Engineer: The target is a Tobe domain protein from Bacteroidota: MNILTGKITAIEVSGSLSLVTAVAEDVVLKSIVIETPETASYLQEGRPVKLLFKETEVIIGVGNLSNISLQNRIAGTVSSIEKGSLISRLVINTRLGEIVSVITTRAVEQLNIDINAEVKAMIKTNEMMLSE

The starting nanobody, numbered sequentially, is: QVQLQESGGGLVQAGGSLRLSCAASGNIVRDNNMGWYRQAPGKERELVAGISVLGRTNYADSVKGRFTISRDNAKNTVYLQMNSLKPEDTAVYYCAVIESIDSTSSWGVDYWGQGTQVTVSS

The predicted pose of the binder on its target:
Amino acid sequence: MNILTGKITAIEVSGSLSLVTAVAEDVVLKSIVIETPETASYLQEGRPVKLLFKETEVIIGVGNLSNISLQNRIAGTVSSIEKGSLISRLVINTRLGEIVSVITTRAVEQLNIDINAEVKAMIKTNEMMLSE
Amino acid sequence: QVQLQESGGGLVQAGGSLRLSCAASGNIVRDNNMGWYRQAPGKERELVAGISVLGRTNYADSVKGRFTISRDNAKNTVYLQMNSLKPEDTAVYYCAVIESIDSTSSWGVDYWGQGTQVTVSS
């Protein structure tokens, strides 16, 4: 589980859903939650928040990523790769600290990802979770 | 598709001023860190100015005191006021959605605008 610390900067409500914008180390991150400021008191601008996402939900991008719908994008460099036969575990150094991604070993090979590769760690808004 | 449209470029005499505008779709300017990059012929793109969602600003040393970045969230628009222009400021200027105002690398740019030419004559 990846855990980041941020501060809520915007909340857009539609029905029982909120699109929450948070800032961690000046990096803007977004999460969709099934909560509103009326049902969850922590959902207020300026509040500290934890942003949580599974290692298996971190998508690794290389090269031109301008035509991809993912909104959470964190630039970094690969600091370690633990290659298994089917699954590989990557550690990415970012300005937010270390982020772990678990992807198939075939994807690592197809993208030619090695130590020090420049990558973006990407997370869907619905896979970004919030906690007090 | 994020769309960033720059305007306000043109030809200006040295010592003059220009104001660049960058109109964005949706709430892009309100919700993101924004920056202006420039690219002179034969040179790399360089960060000129950035503004964070919290209102912090950062400037390249070459433009400090002469350029001011600002935004209008209601109009979803970012501005670059350029005063005391020099021939060295001649470049294509790009609006960008950026990861951080503290990074000068173009790798931290998520989306680029089309660019607007600024030409400063002697």
């Amino acid at each position: 589980m990846n855990i980041l610390t941020g501060k809520i900067t915007a909340i857009e409500v539609s029905g029982s859903l909120s699109l929450v914008t948070a800032v961690a180390e000046d990096v803007v991150l977004k999460s969709i939650v099934i909560e509103t400021p009326e049902t969850a008191s922590y959902l207020q601008e300026g509040r500290p928040v934890k942003l949580l996402f599974k290692e298996t939900e971190v998508i690794i991008g290389v090269g031109n990523l301008s035509n991809i719908s993912l909104q959470n994008r964190i630039a970094g460099t690969v600091s370690s790769i633990e290659k298994g036969s089917l699954i590989s575990r990557l550690v990415i150094n970012t300005r937010l600290g270390e982020i772990v991604s678990v992807i198939t070993t075939r994807a690592v090979e197809q993208l030619n990802i090695d130590i020090n590769a420049e990558v973006k760690a990407m997370i869907k808004t619905n896979e970004m979770m919030l906690s007090e | 598709q994020v769309q960033l449209q720059e305007s306000g470029g043109g030809l200006v005499q040295a010592g003059g001023s220009l104001r660049l505008s960058c109109a964005a779709s949706g709430n892009i300017v309100r919700d993101n860190n924004m920056g202006w990059y420039r690219q002179a012929p034969g040179k790399e793109r360089e960060l000129v100015a950035g503004i964070s969602v919290l209102g912090r600003t950062n400037y390249a040393d070459s433009v400090k005191g002469r350029f001011t970045i600002s935004r209008d969230n209601a109009k979803n628009t970012v501005y670059l006021q350029m005063n005391s222009l020099k021939p060295e400021d001649t470049a294509v200027y790009y609006c960008a959605v950026i990861e951080s105002i503290d990074s000068t690398s173009s790798w931290g740019v998520d989306y680029w605008g089309q660019g607007t030419q600024v030409t400063v004559s002697s």

Analyst: Every structure and binding effect here is a computed prediction, not a measurement.

Engineer: What do D110Q and Y111V do to the nanobody's binding?

Analyst: They leave predicted binding about unchanged, so the starting design stays. In CDR3, Asp110 loses its salt bridge to target Lys120, and Tyr111 its hydrogen bond to target Arg73. New packing by binder Val53 and Leu54 may compensate.

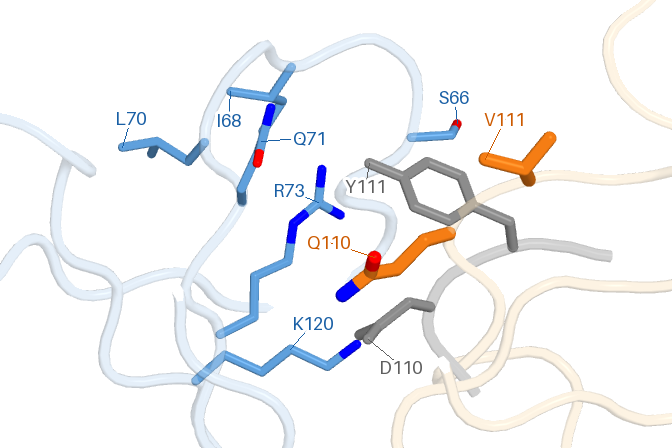
D110Q and Y111V near target Arg73 and Lys120, with old side chains gray, new ones orange and target residues blue. Dashes in these pictures mark polar contacts in a single prediction; the text counts only contacts that most of the models share.

Engineer: Do N33L and S100T make it a weaker binder?

Analyst: Yes, far weaker in the prediction, with no reliable placement on the target. Asn33 in CDR1 hydrogen-bonds to the backbone of target Asp26, which a leucine side chain cannot do, while Ser100 in CDR3 rests against target Arg95. Either replacement could be responsible.

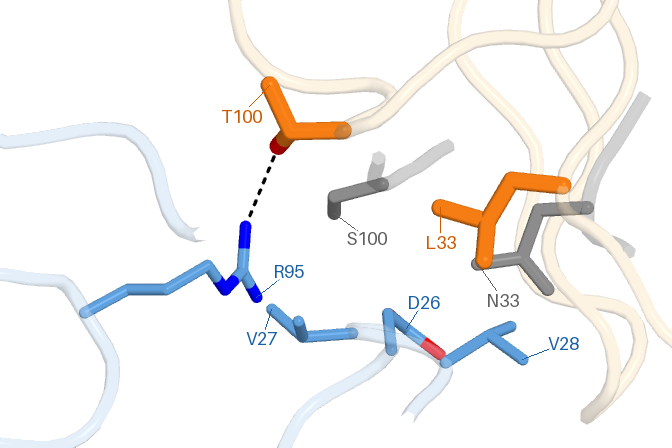
N33L and S100T near target Asp26 and Arg95.

Engineer: Up, down or flat: binding after R56N and G108A?

Analyst: Up, as modelled, making this the best design so far. CDR2 gives up Arg56's salt bridge to target Asp26, but binder Ser100 and Ile101 gain hydrogen bonds to that residue. Ala108 only grazes target Ala75 and Lys120, though replacing glycine may steady CDR3.

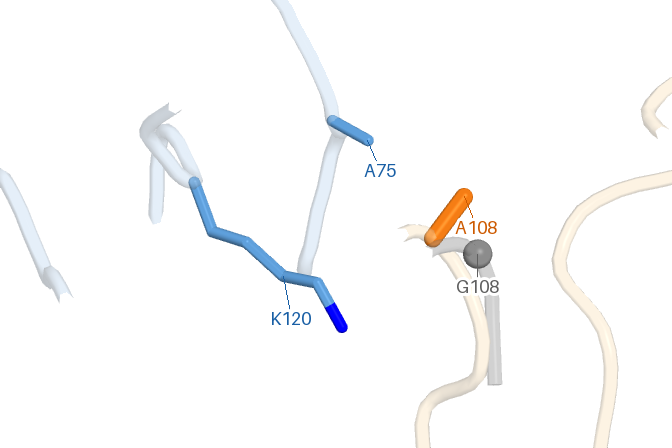
G108A near target Ala75 and Lys120.

Engineer: Which way does affinity move with N27Y and S100T?

Analyst: Downward, by prediction. Thr100 still lies against target Asp26 and Arg95 but lacks serine's hydrogen bonds to them, and binder Ile101 loses its bond too. The added methyl may crowd this spot. Tyr27 in CDR1 finds no lasting contact.

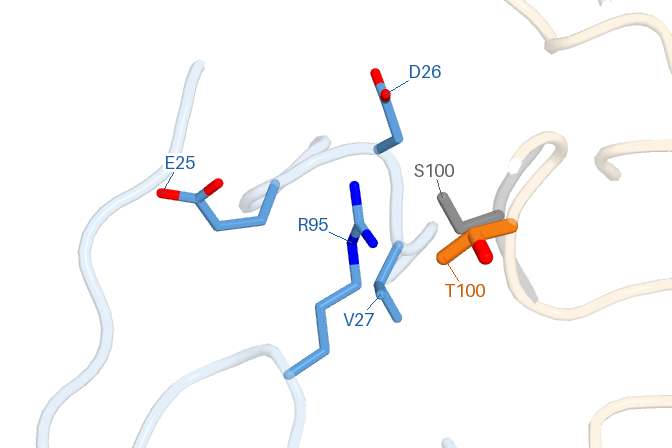
S100T near target Asp26 and Arg95.

Engineer: Would a candidate with V53G, W107I and D110G bind more weakly or strongly than the best design so far?

Analyst: Far more weakly, the prediction suggests, with no dependable pose. It removes Val53's packing on target Val28, Asp110's salt bridge to target Lys120, and the Trp107 ring that covers target Ala75, Gly76 and Glu118. Their separate costs are unknown.

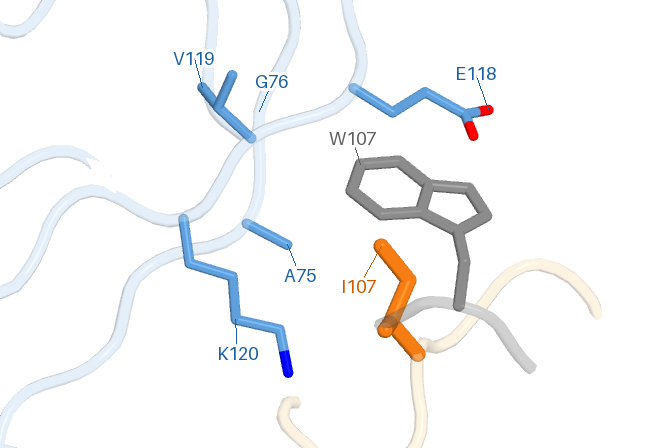
W107I laid onto the earlier pose, near target Ala75, Gly76 and Glu118.

Engineer: How do S100Y and W107S affect binding?

Analyst: They sharply impair predicted binding. Tyr100 reaches target Val27, Ala75 and Arg95, but Ser107 offers only a backbone hydrogen bond to target Lys120. The tyrosine's new contacts probably cannot make up for the tryptophan's broad surface.

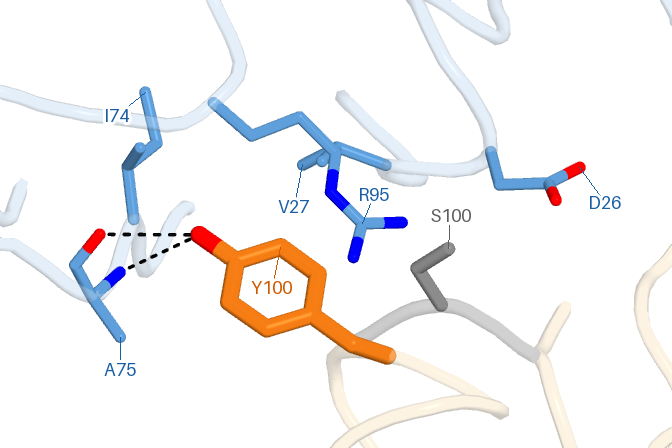
S100Y near target Val27, Ala75 and Arg95.

Engineer: Do S52H and S103Y weaken binding?

Analyst: Yes, greatly, in the prediction, and the pose becomes uncertain. Ser52 in CDR2 only brushes target Asp26, as Ser103 in CDR3 does target Arg95. Those slight contacts don't explain the drop, though the rings may be too bulky.

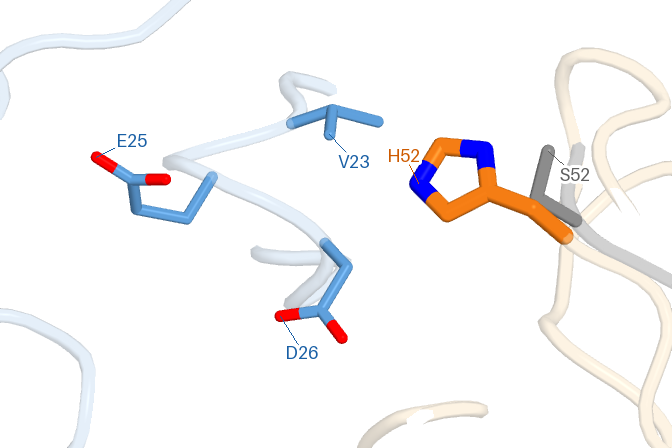
S52H near target Val23, Glu25 and Asp26.

Engineer: Is binding up, down or flat after N33Y, S100A and A108L?

Analyst: Far down, as computed, without a trustworthy pose. Asn33 and Ser100, both hydrogen-bond partners of target Asp26, go together, while leucine adds bulk near target Ala75. No single replacement can be blamed.

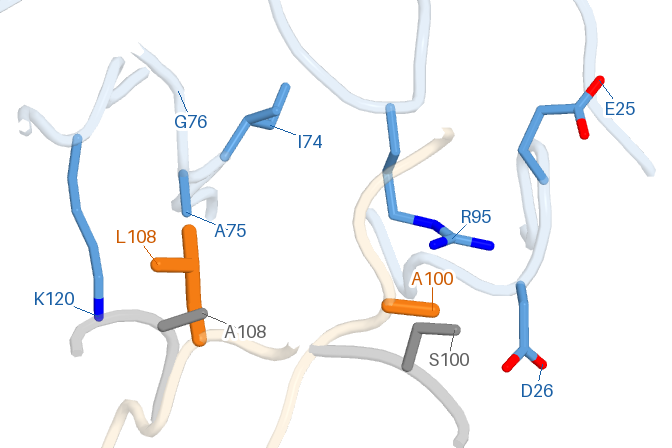
S100A and A108L laid onto the earlier pose, near target Asp26, Ala75 and Arg95.

Engineer: Where does affinity go with N33R, S52H and D110Q?

Analyst: Steeply downward, by prediction, again with no settled placement. Larger residues replace Asn33 and Ser52 beside target Asp26. D110Q removes the charge pairing with target Lys120, but is tolerated in an earlier candidate, so the other replacements are likelier causes.

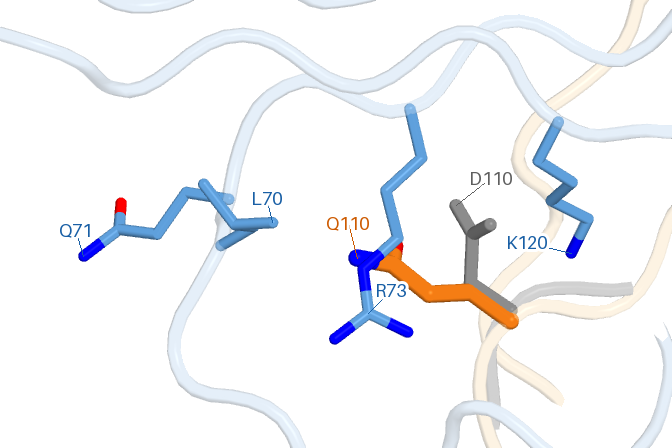
D110Q laid onto the earlier pose, near target Arg73 and Lys120.

Engineer: Would N27G, S100A and D110G give weaker or stronger binding?

Analyst: Probably neither; the prediction is roughly equal, so I keep the R56N, G108A design. Ala100 still sits against target Arg95 without serine's hydrogen bonds, Gly110 gives up the bridge to target Lys120, and position 27 contributes little contact either way. Those polar bonds seem dispensable here.

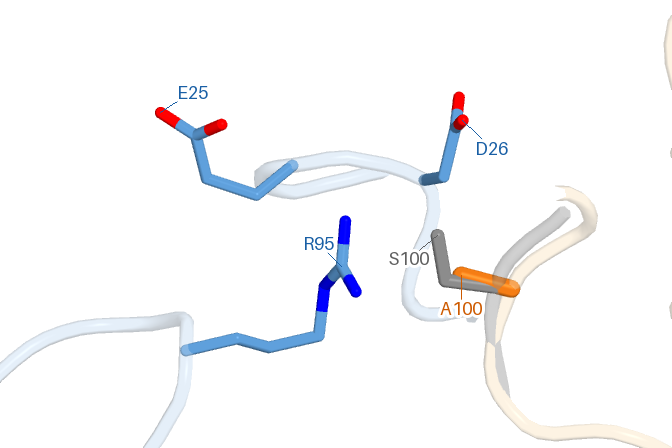
S100A near target Asp26 and Arg95.

Engineer: What do N56R, V109Q and Y111W do to binding?

Analyst: They enhance predicted binding, giving the best design so far. Arg56 restores its salt bridge to target Asp26, suggesting the earlier gain did not depend on losing it. Trp111 lies against target Ser66 and Arg73, where a broad ring suits arginine's flat, charged end. Gln109 loses valine's backbone bond to target Lys120, but binder Trp107 gains one, and Asp110 now hydrogen-bonds to target Asn64 and Leu65. The credit cannot be divided.

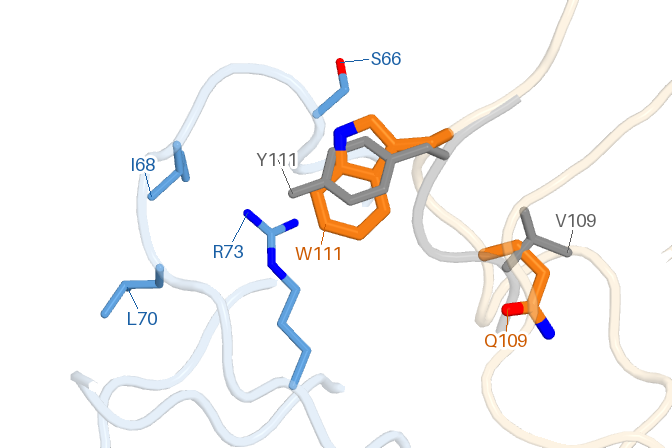
Y111W and V109Q with target Ser66 and Arg73.

Engineer: Do I28T and A108E make this a weaker binder?

Analyst: No, a stronger one by prediction, and it becomes the best design so far. Where alanine hardly reaches the target, Glu108 packs against Ala75 and forms a salt bridge with Arg95. Binder Glu99 now pairs with that arginine too. Position 28 in CDR1 has no lasting contact before or after, so the added charge is the likelier cause.

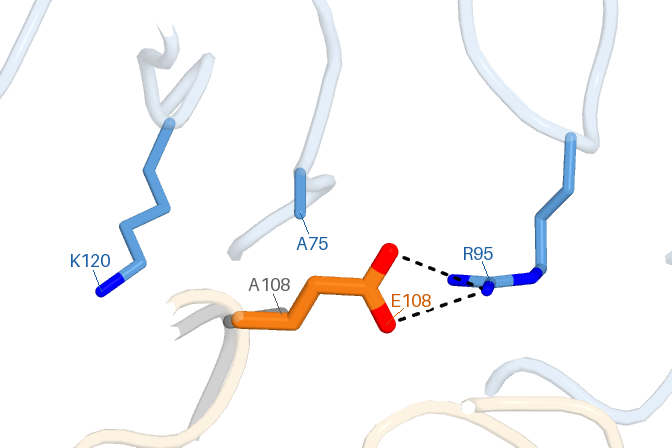
A108E near target Ala75, Arg95 and Lys120.

Engineer: Up, down or flat with E99G and E108L?

Analyst: Far down in the prediction, with no reliable pose. Both glutamates paired with target Arg95 disappear. Glycine also forfeits Glu99's packing against target Val27, Ile74 and Ala75, and its hydrogen bond to the Ala75 backbone.

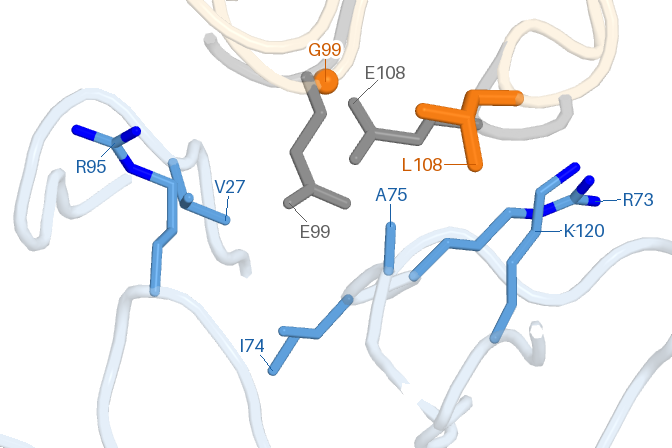
E99G and E108L near target Val27, Ala75 and Arg95.

Engineer: Which way do W107L and E108A move affinity?

Analyst: Sharply downward, as modelled. Leu107 only skims target Glu118 and Lys120, lacking tryptophan's cover of Ala75 and Gly76 and its hydrogen bonds. Ala108 makes a backbone bond to target Lys120, but its bridge to Arg95 is gone, as is binder Glu99's.

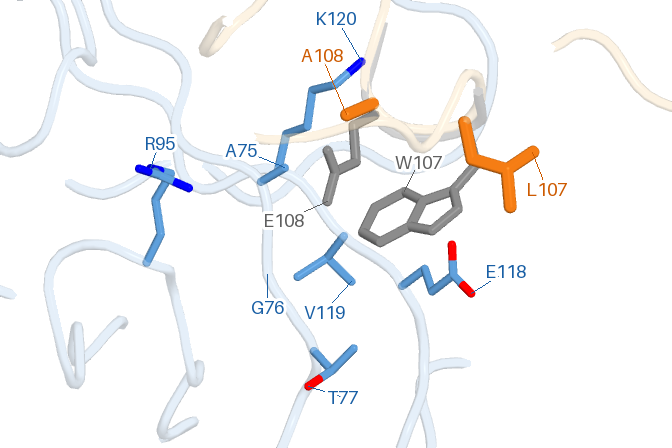
W107L and E108A near target Gly76, Arg95 and Glu118.

Engineer: Would E108N, Q109V and D110R bind more weakly or strongly than the best design so far?

Analyst: Far more weakly, by prediction, and the pose shifts. Asn108 and Val109 hold no lasting contact. Asp110 bridges target Arg73 and Lys120, whereas Arg110, despite a hydrogen bond to the target's Gln71 backbone, puts positive charge beside Arg73. Repulsion and lost salt bridges plausibly both matter.

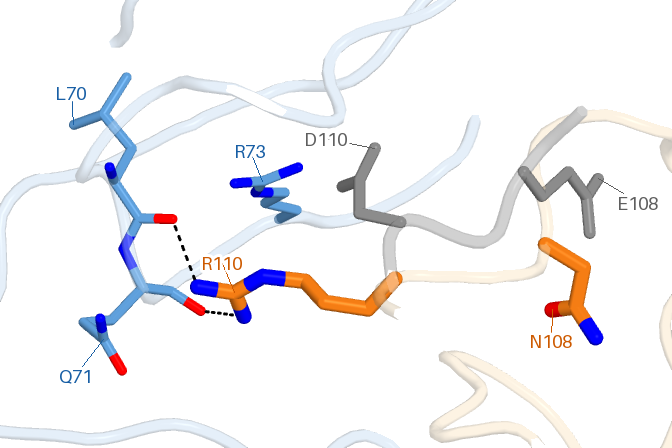
D110R and E108N near target Gln71 and Arg73, with the old binder laid onto the new pose.

Engineer: What effect do S52T and D102L have?

Analyst: Predicted binding is about unchanged, so neither is kept. Thr52 rests against target Asp26 more than serine does, suggesting room for a methyl. Position 102 in CDR3 stays peripheral, with leucine just brushing target Asp26 and Arg95.

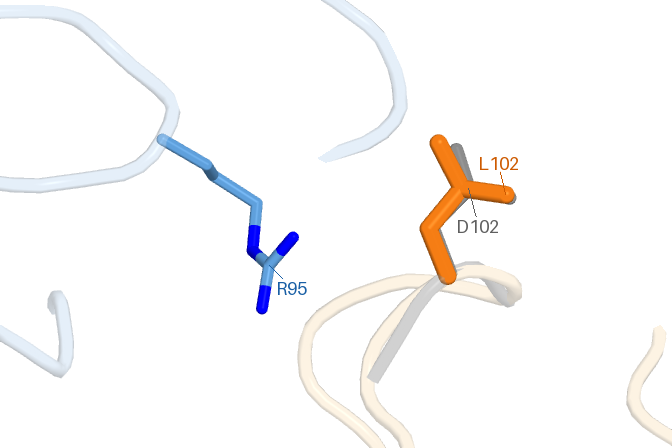
D102L near target Arg95.

Engineer: Do E99D and D102Y weaken binding?

Analyst: Yes, by a large predicted margin. Aspartate keeps the charge but is a carbon shorter, apparently too short to keep Glu99's bond to the target's Ala75 backbone or its bridge to Arg95. Tyr102 settles against target Asp26 and Arg95 while binder Arg56 loses its bridge to Asp26, so it may contribute too.

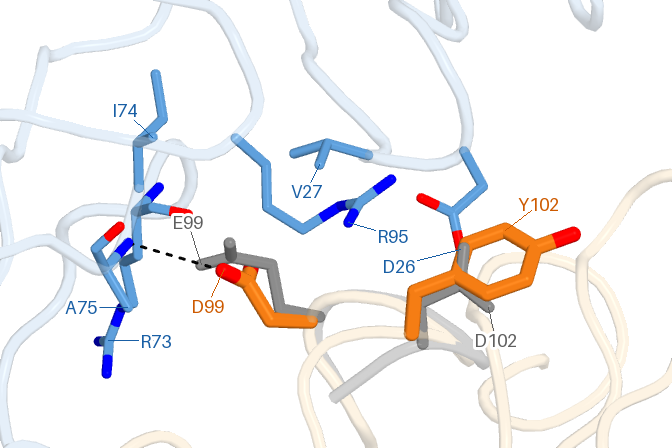
E99D and D102Y near target Asp26, Ala75 and Arg95.

Engineer: Which design is best overall?

Analyst: The one with I28T, G108E, V109Q and Y111W relative to the start, predicted to bind far better and with a confidently modelled interface: QVQLQESGGGLVQAGGSLRLSCAASGNTVRDNNMGWYRQAPGKERELVAGISVLGRTNYADSVKGRFTISRDNAKNTVYLQMNSLKPEDTAVYYCAVIESIDSTSSWEQDWWGQGTQVTVSS

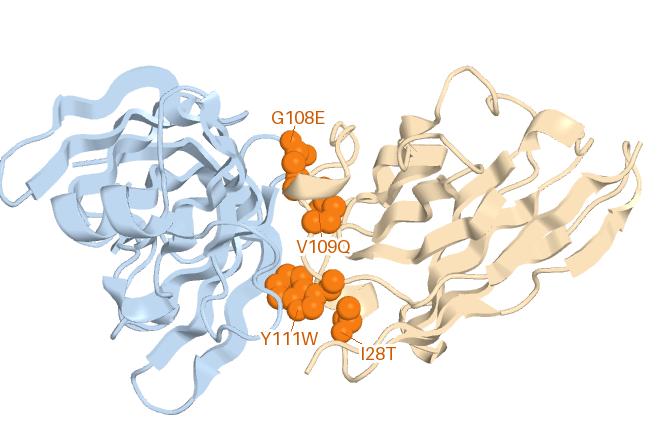
The final complex, target pale blue and binder pale orange, with changed side chains as orange spheres.

Engineer: What does this target want from a binder?

Analyst: The predictions favor an acidic CDR3 with large aromatic side chains. Binder Glu99 and Glu108 pair with target Arg95 and pack against Ala75. Binder Asp110 meets target Arg73 and Lys120, although neutral residues are tolerated there in earlier designs. Binder Trp107 covers target Ala75, Gly76 and Glu118, and Trp111 lies against target Ser66 and Arg73. Near target Asp26 and Val28, the favored design keeps binder Asn33, Val53 and Arg56, with serine at 52 and 100.

The predictions disfavor candidates that shrink Glu99 or Trp107, replace Asn33, put histidine at 52, enlarge Ser100 or place arginine at 110. Every candidate combines replacements, so each single-position preference remains an inference.